Researcher: How can a nanobody cover a patch of nonpolar and aromatic side chains while satisfying the charged ones around it? The target is potassium voltage-gated channel subfamily H member 3, from an arachnid.

Target sequence: MDAAIFIRVVPRHDSNFVLGNAQVPHLYPIVYCSDGFCDLTGFPRAQIMQKGSACTFLYGPETKEEHKQEIERALEKKMEHKLEVLLYKKGATAPFWCLLDIVPIKNEKHENVLFLVSTKDITKSKTDEMEMDDDGEDNGS

Starting nanobody: QVQLVESGGGLVQAGGSLRLSCAASGSVSGILVMGWYRQAPGKQRELVAAIFDDGSITYADSVKGRFTLSRDNAKNTVYLQMNSLKPEDTAVYYCNVVKNMLYWGQGTQVTVSS

Here is the predicted structure of the unmutated complex.
């Protein structure tokens, strides 16, 4: 049955993700980042490859502490978790809405060896949703 | 299963050169990253250089301009040419492959004497 949990790295037209080494506690250092992740976040690959897969370098003033704790808990507890969180691209003063999906990857011995952390900018969907429900969003994105 | 065979380490004077190689064998399709990490005594393992599935190469700032990573795709082998070596480059160098999981070589010692 799943003799190895394949990396759920999906080379899709909008693949924006990193892989972290799940066996280094607290840091979960990034061991791969997709071109899409570099493009989305605005960070060069060399800088991303020096960071942890919790992606705390994307946090900023409007990033809720509750969401930071959700991310940390998912990694610490080795749980699949998906959340919508406000994050910041390199040099940005305004956040973007990120759909963040954390997936533990296990080897054939069922040991968690990698975290797949996928990102998607959903700011446009949030903006479109607000325009449909309420026409009050005029400069927040 | 991926097996990694490293070679090329050793003792060298500061300013000298070494060339490390790492050959991957076994289930080698779908490799996302091949590269090198290093670990000095009492320090955490750190990235040195990596080549990605799209062919792009990333270097740690501390080695940029001195080290060159290259890959022979036919042999699934990466080479790390290390020039202008410094005592701070002394470490065990580990080959790394990322595919469906992390694969590590046994490590090869590089010692740079001052």
């Amino acid at each position: 049955m799943d003799a190895a949990i394949f990396i759920r790295v999906v080379p899709r037209h909008d693949s924006n993700f990193v892989l972290g080494n799940a066996q280094v506690p607290h840091l979960y250092p990034i061991v791969y980042c997709s071109d899409g992740f570099c493009d989305l976040t605005g960070f060069p690959r060399a800088q991303i490859m020096q960071k942890g897969s919790a992606c705390t370098f994307l946090y900023g003033p409007e990033t809720k502490e509750e969401h930071k704790q959700e991310i940390e808990r998912a990694l610490e507890k080795k749980m699949e978790h998906k959340l919508e969180v406000l994050l910041y691209k390199k040099g940005a003063t305004a956040p973007f809405w990120c759909l963040l999906d954390i997936v533990p990857i296990k080897n054939e011995k069922h040991e968690n060896v990698l975290f797949l952390v996928s990102t998607k900018d959903i700011t446009k969907s949030k903006t479109d949703e607000m325009e449909m429900d309420d026409d009050g969003e005029d400069n927040g994105s | 299963q991926v097996q990694l065979v490293e070679s090329g380490g050793g003792l060298v004077q500061a300013g000298g050169s070494l060339r490390l190689s790492c050959a991957a064998s076994g289930s080698v399709s779908g490799i996302l990253v091949m590269g090198w990490y290093r670990q000095a005594p009492g320090k955490q393992r750190e990235l040195v250089a990596a080549i990605f599935d799209d062919g792009s190469i990333t270097y740690a700032d501390s080695v940029k301009g001195r080290f060159t990573l290259s890959r022979d795709n036919a042999k699934n082998t990466v080479y790390l040419q290390m020039n202008s070596l410094k005592p701070e480059d002394t470490a065990v160098y580990y080959c790394n492959v990322v595919k469906n999981m992390l694969y590590w070589g046994q490590g090869t010692q590089v010692t740079v004497s001052s």

Modeller: Every structure and binding outcome here is computed, and none is measured. Numbering runs sequentially along each chain, without an antibody scheme.

Researcher: The first step is S56I in the binder's CDR2, where serine hydrogen-bonds to target R45. What happens?

Modeller: The variant is predicted to bind much more weakly, with no reliable placement on the target. Isoleucine cannot accept a hydrogen bond, so it probably leaves the arginine short of a polar partner.

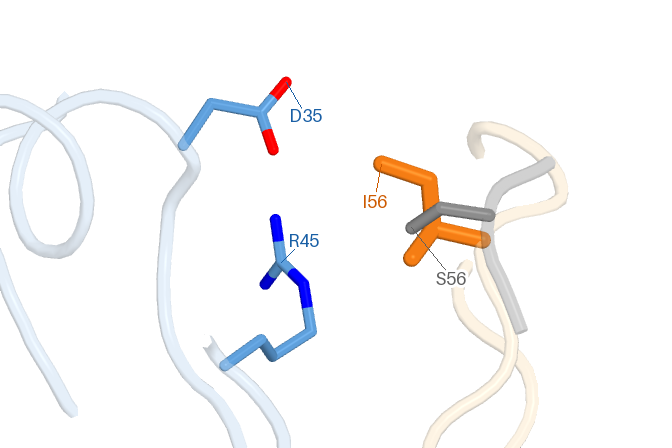
S56I near target D35 and R45, with the old side chain gray, the new one orange and target residues blue. In every panel, a dashed line is a polar contact in that particular model; the text counts only contacts that most of the models share.

Researcher: What about V98Y in CDR3? The valine rests against target V31.

Modeller: That is predicted to diminish binding sharply, and the complex becomes uncertain. A tyrosine ring may be too large for a spot that valine fills.

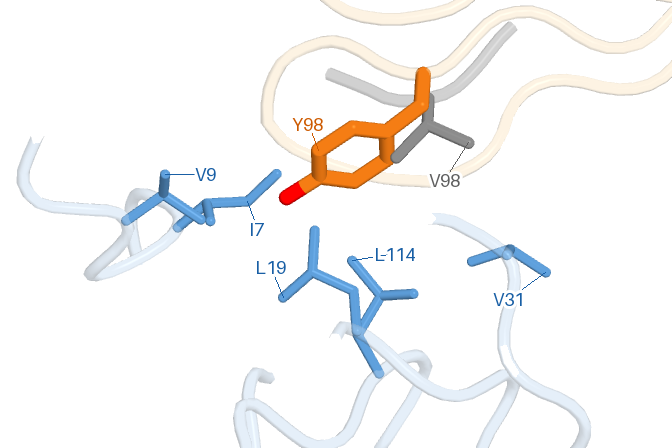
V98Y laid onto the earlier pose, near target L19, V31 and L114.

Researcher: Take F52Y with D54K, both in CDR2. F52 lies against target Y32, R45 and M49, while D54 forms a salt bridge with R45 but sits near the target's acidic D35.

Modeller: The pair is predicted to bind far more weakly, without a convincing pose. Lysine could repel R45, or the added hydroxyl could disturb the ring's packing. This step cannot separate the two.

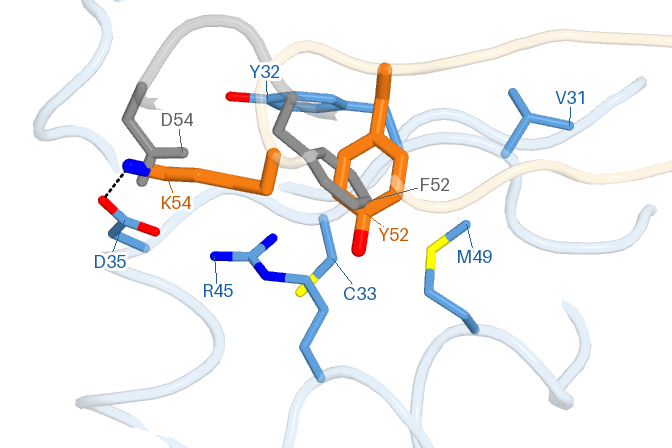
F52Y and D54K near target Y32, D35, R45 and M49.

Researcher: And F52Y with N100V? In CDR3, N100 only brushes target F6, I105 and L114.

Modeller: Again the changes are predicted to diminish binding greatly and leave the docking unresolved. F52Y is common to both pairs, which raises suspicion without isolating it.

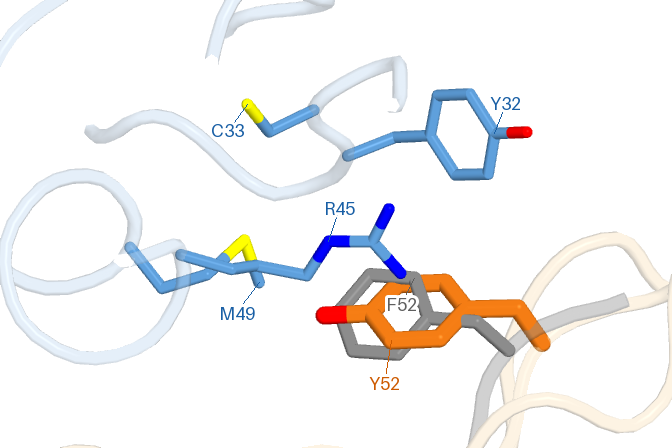
F52Y near target Y32, R45 and M49.

Researcher: How does V33D fare? This CDR1 valine contacts target Y32.

Modeller: It is predicted to bind much more weakly, with no dependable pose. Pressing a carboxylate against an aromatic ring probably costs hydration and gives little back.

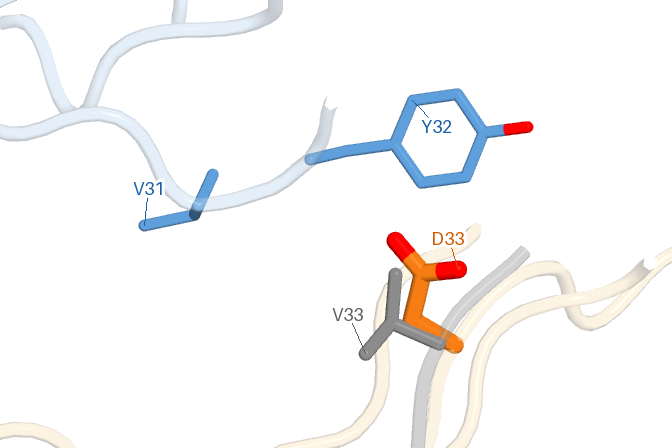
V33D laid onto the earlier pose, near target V31 and Y32.

Researcher: Next door, the binder's L32 touches target I7 and Y32. What does L32I do?

Modeller: Even this isomer is predicted to diminish binding severely, and no clear arrangement emerges. Branching nearer the backbone may spoil the fit or the loop's shape. The starting design is still the incumbent.

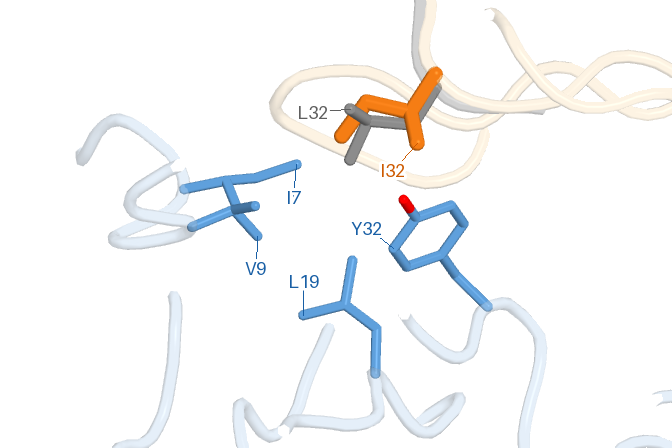
L32I laid onto the earlier pose, near target I7 and Y32.

Researcher: K99 in CDR3 has no consistent contact with the target. What of K99R?

Modeller: It is predicted to bind more tightly and becomes the incumbent. The arginine only grazes target F6, but the pose shifts and binder D53 gains a hydrogen bond to target H13. The benefit may come from that repositioning.

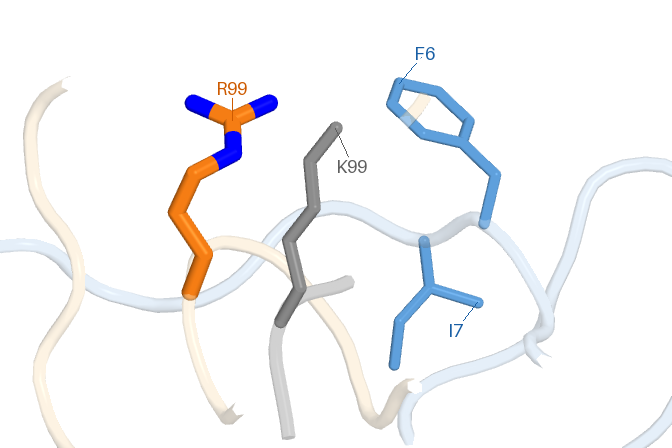
K99R near target F6 and I7.

Researcher: Then L102V, also in CDR3, where leucine sits against target N21, V31 and L114?

Modeller: This is predicted to boost binding and is carried forward. Valine keeps N21 and V31 but gives up L114, and another shift in pose removes the bond from binder D53 to target H13. Those losses don't explain a gain, though a shorter side chain may let the loop settle better.

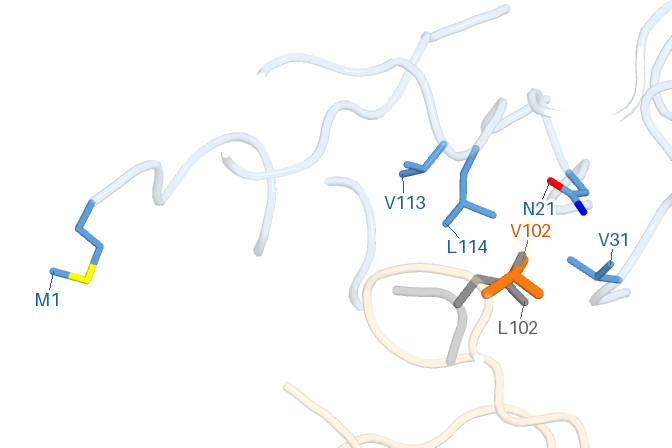
L102V near target N21, V31 and L114.

Researcher: Consider F52W with Y59F in CDR2. F52 has its contacts with target Y32, R45 and M49, and Y59 lightly touches target A46.

Modeller: Together they are predicted to bind far more weakly, with no trustworthy pose. Tryptophan may crowd the site, but the lost tyrosine hydroxyl could also matter.

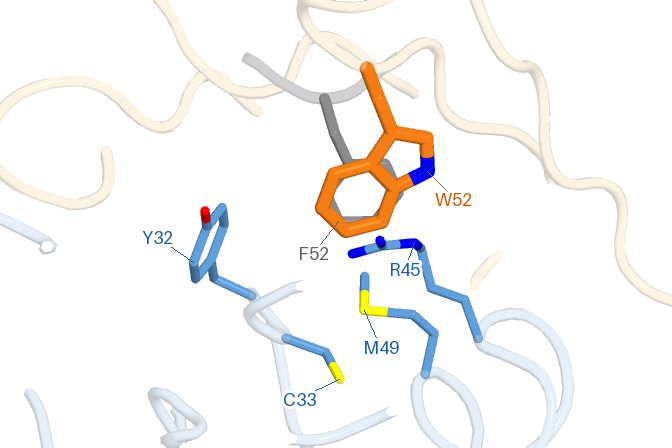
F52W near target Y32, R45 and M49.

Researcher: In the incumbent, R99 just skims target V9. What if it reverts, through R99K?

Modeller: The reversal is predicted to diminish binding greatly. Lysine makes only glancing contact with target D2, A3 and A4. Both residues are positive, so arginine's broad, flat tip may be what counts, although such faint contacts don't explain the size of the effect.

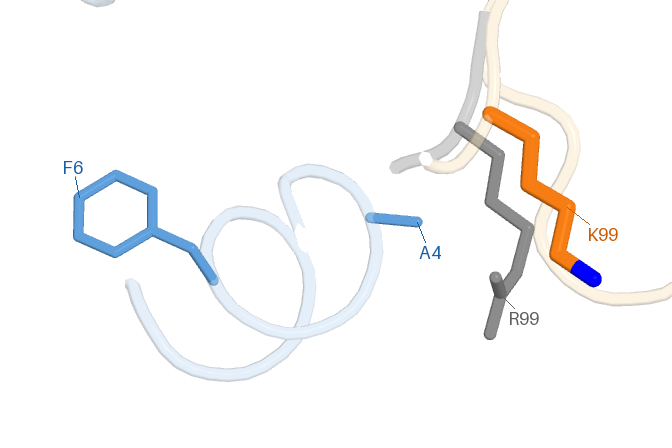
R99K near target A4 and F6.

Researcher: Back at the serine bonded to target R45, how does S56E compare?

Modeller: Predicted binding is essentially unchanged, and the incumbent stays. Glutamate forms a salt bridge with R45 but approaches target D35, so attraction and repulsion may cancel. Binder L32 also regains contact with target I7. Set beside S56I, this suggests the position needs a polar partner for the arginine.

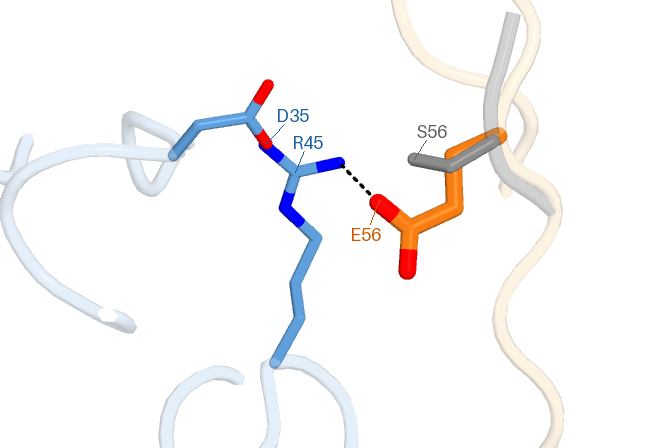
S56E near target D35 and R45.

Researcher: And N100V alone? The asparagine now makes slight contact with target V113 and L114.

Modeller: It is predicted to bind much more weakly, and the pose becomes unreliable. Asparagine's sparse contacts don't account for that, but its polarity may help shape the loop. This also means the earlier pairing with F52Y says little about tyrosine.

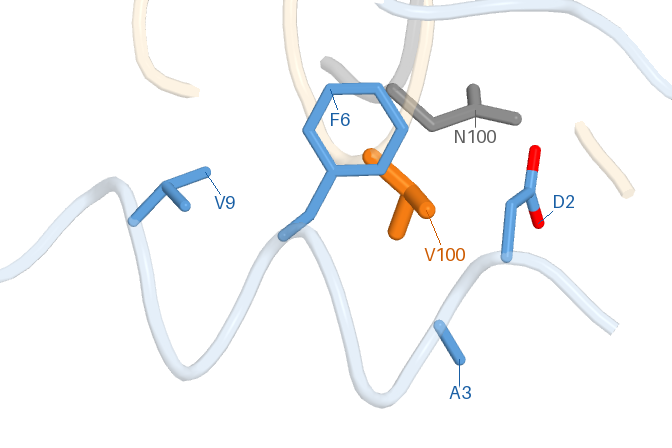
N100V near target A3, F6 and V9.

Researcher: What about N100T with M101G? N100 grazes target V113 and L114, and M101 leans on V113.

Modeller: The combination is predicted to boost binding, making it the incumbent. Threonine nestles against target A3 and I7, glycine only brushes V113 and L114, and binder R99 now packs against I7. Threonine has roughly valine's shape but is polar, while glycine may free the loop to turn toward that helix. Neither change can take the credit alone.

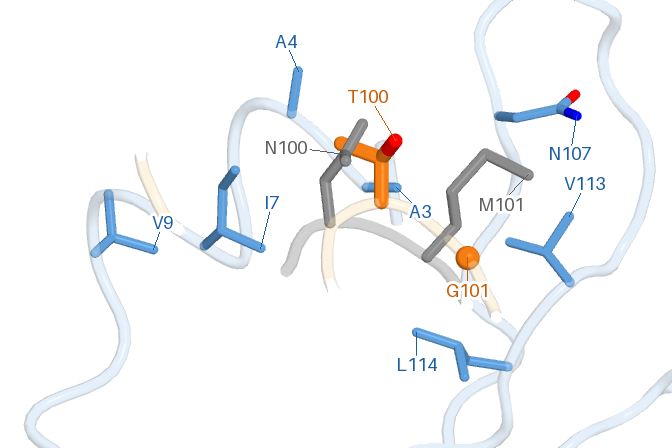
N100T and M101G near target A3, I7, V113 and L114.

Researcher: With R99 now against target I7, what does R99I do?

Modeller: The variant is predicted to bind far more weakly. Isoleucine hardly reaches I7, though binder D53 gains packing against target Y32. Given the lysine result, the position seems to need arginine's reach and shape, with neither charge nor hydrophobicity sufficient.

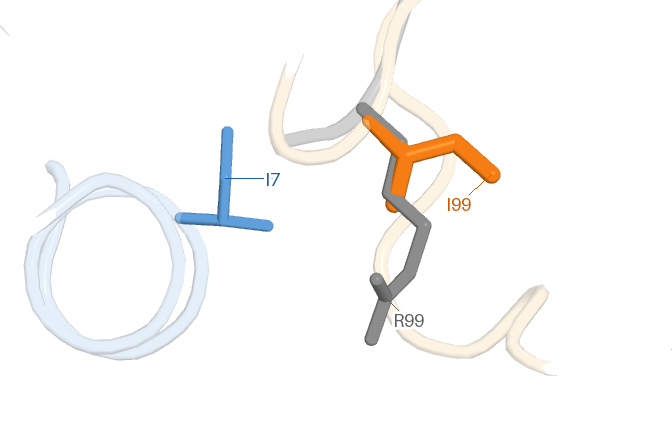
R99I near target I7.

Researcher: And G30L with D53L? G30 in CDR1 scarcely touches target I7, while D53 in CDR2 forms a salt bridge with target R12 and a hydrogen bond to Y32.

Modeller: These are predicted to diminish binding steeply. L30 does pack against I7, but L53 loses the polar interactions and merely grazes target P11. That loss is the likely cost, although replacing glycine could also strain CDR1.

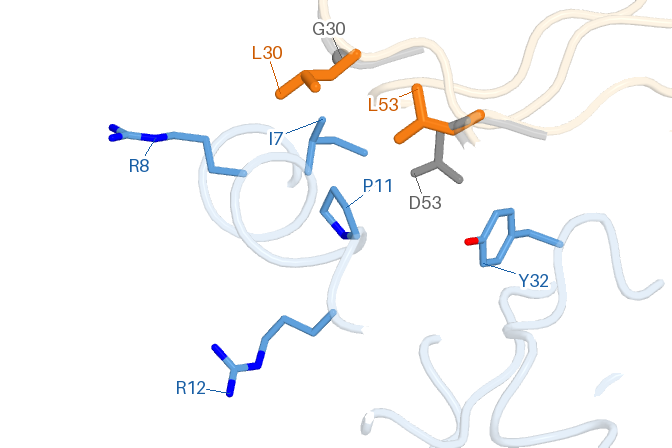
G30L and D53L near target I7, P11, R12 and Y32.

Researcher: Which design comes out best overall?

Modeller: The one carrying K99R, N100T, M101G and L102V, all in CDR3. It is predicted to bind far more tightly than the start, with a confidently modelled interface.

Its sequence is: QVQLVESGGGLVQAGGSLRLSCAASGSVSGILVMGWYRQAPGKQRELVAAIFDDGSITYADSVKGRFTLSRDNAKNTVYLQMNSLKPEDTAVYYCNVVRTGVYWGQGTQVTVSS

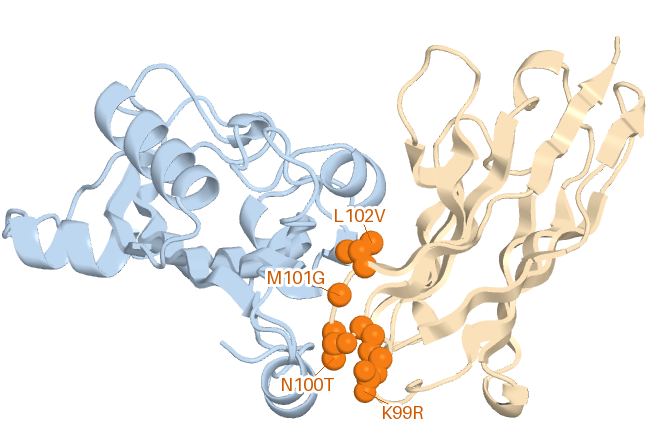
The final complex, with the target pale blue, the binder pale orange and side chains that differ from the start as orange spheres.

Researcher: So what does this target want from a binder?

Modeller: The predictions favor closely fitted nonpolar side chains: binder L32, V33 and F52 around target Y32, L47 and F52 against M49, and compact valines at 98 and 102 against V31. In CDR3 they favor R99 against target I7, with the T100 and G101 pair placing threonine against A3 and I7.

The target's arginines appear to want polar partners: binder D53 for R12, and serine or glutamate at 56 for R45, with T58 packing alongside. Extra negative charge there seems to earn nothing, perhaps because target D35 is close.

The predictions disfavor extra bulk at binder position 98, isoleucine at 32, aspartate at 33, lysine or isoleucine at 99, and purely nonpolar replacements at 56 or 100. Replacing F52 or D53 also looks risky, though that evidence comes only from paired changes.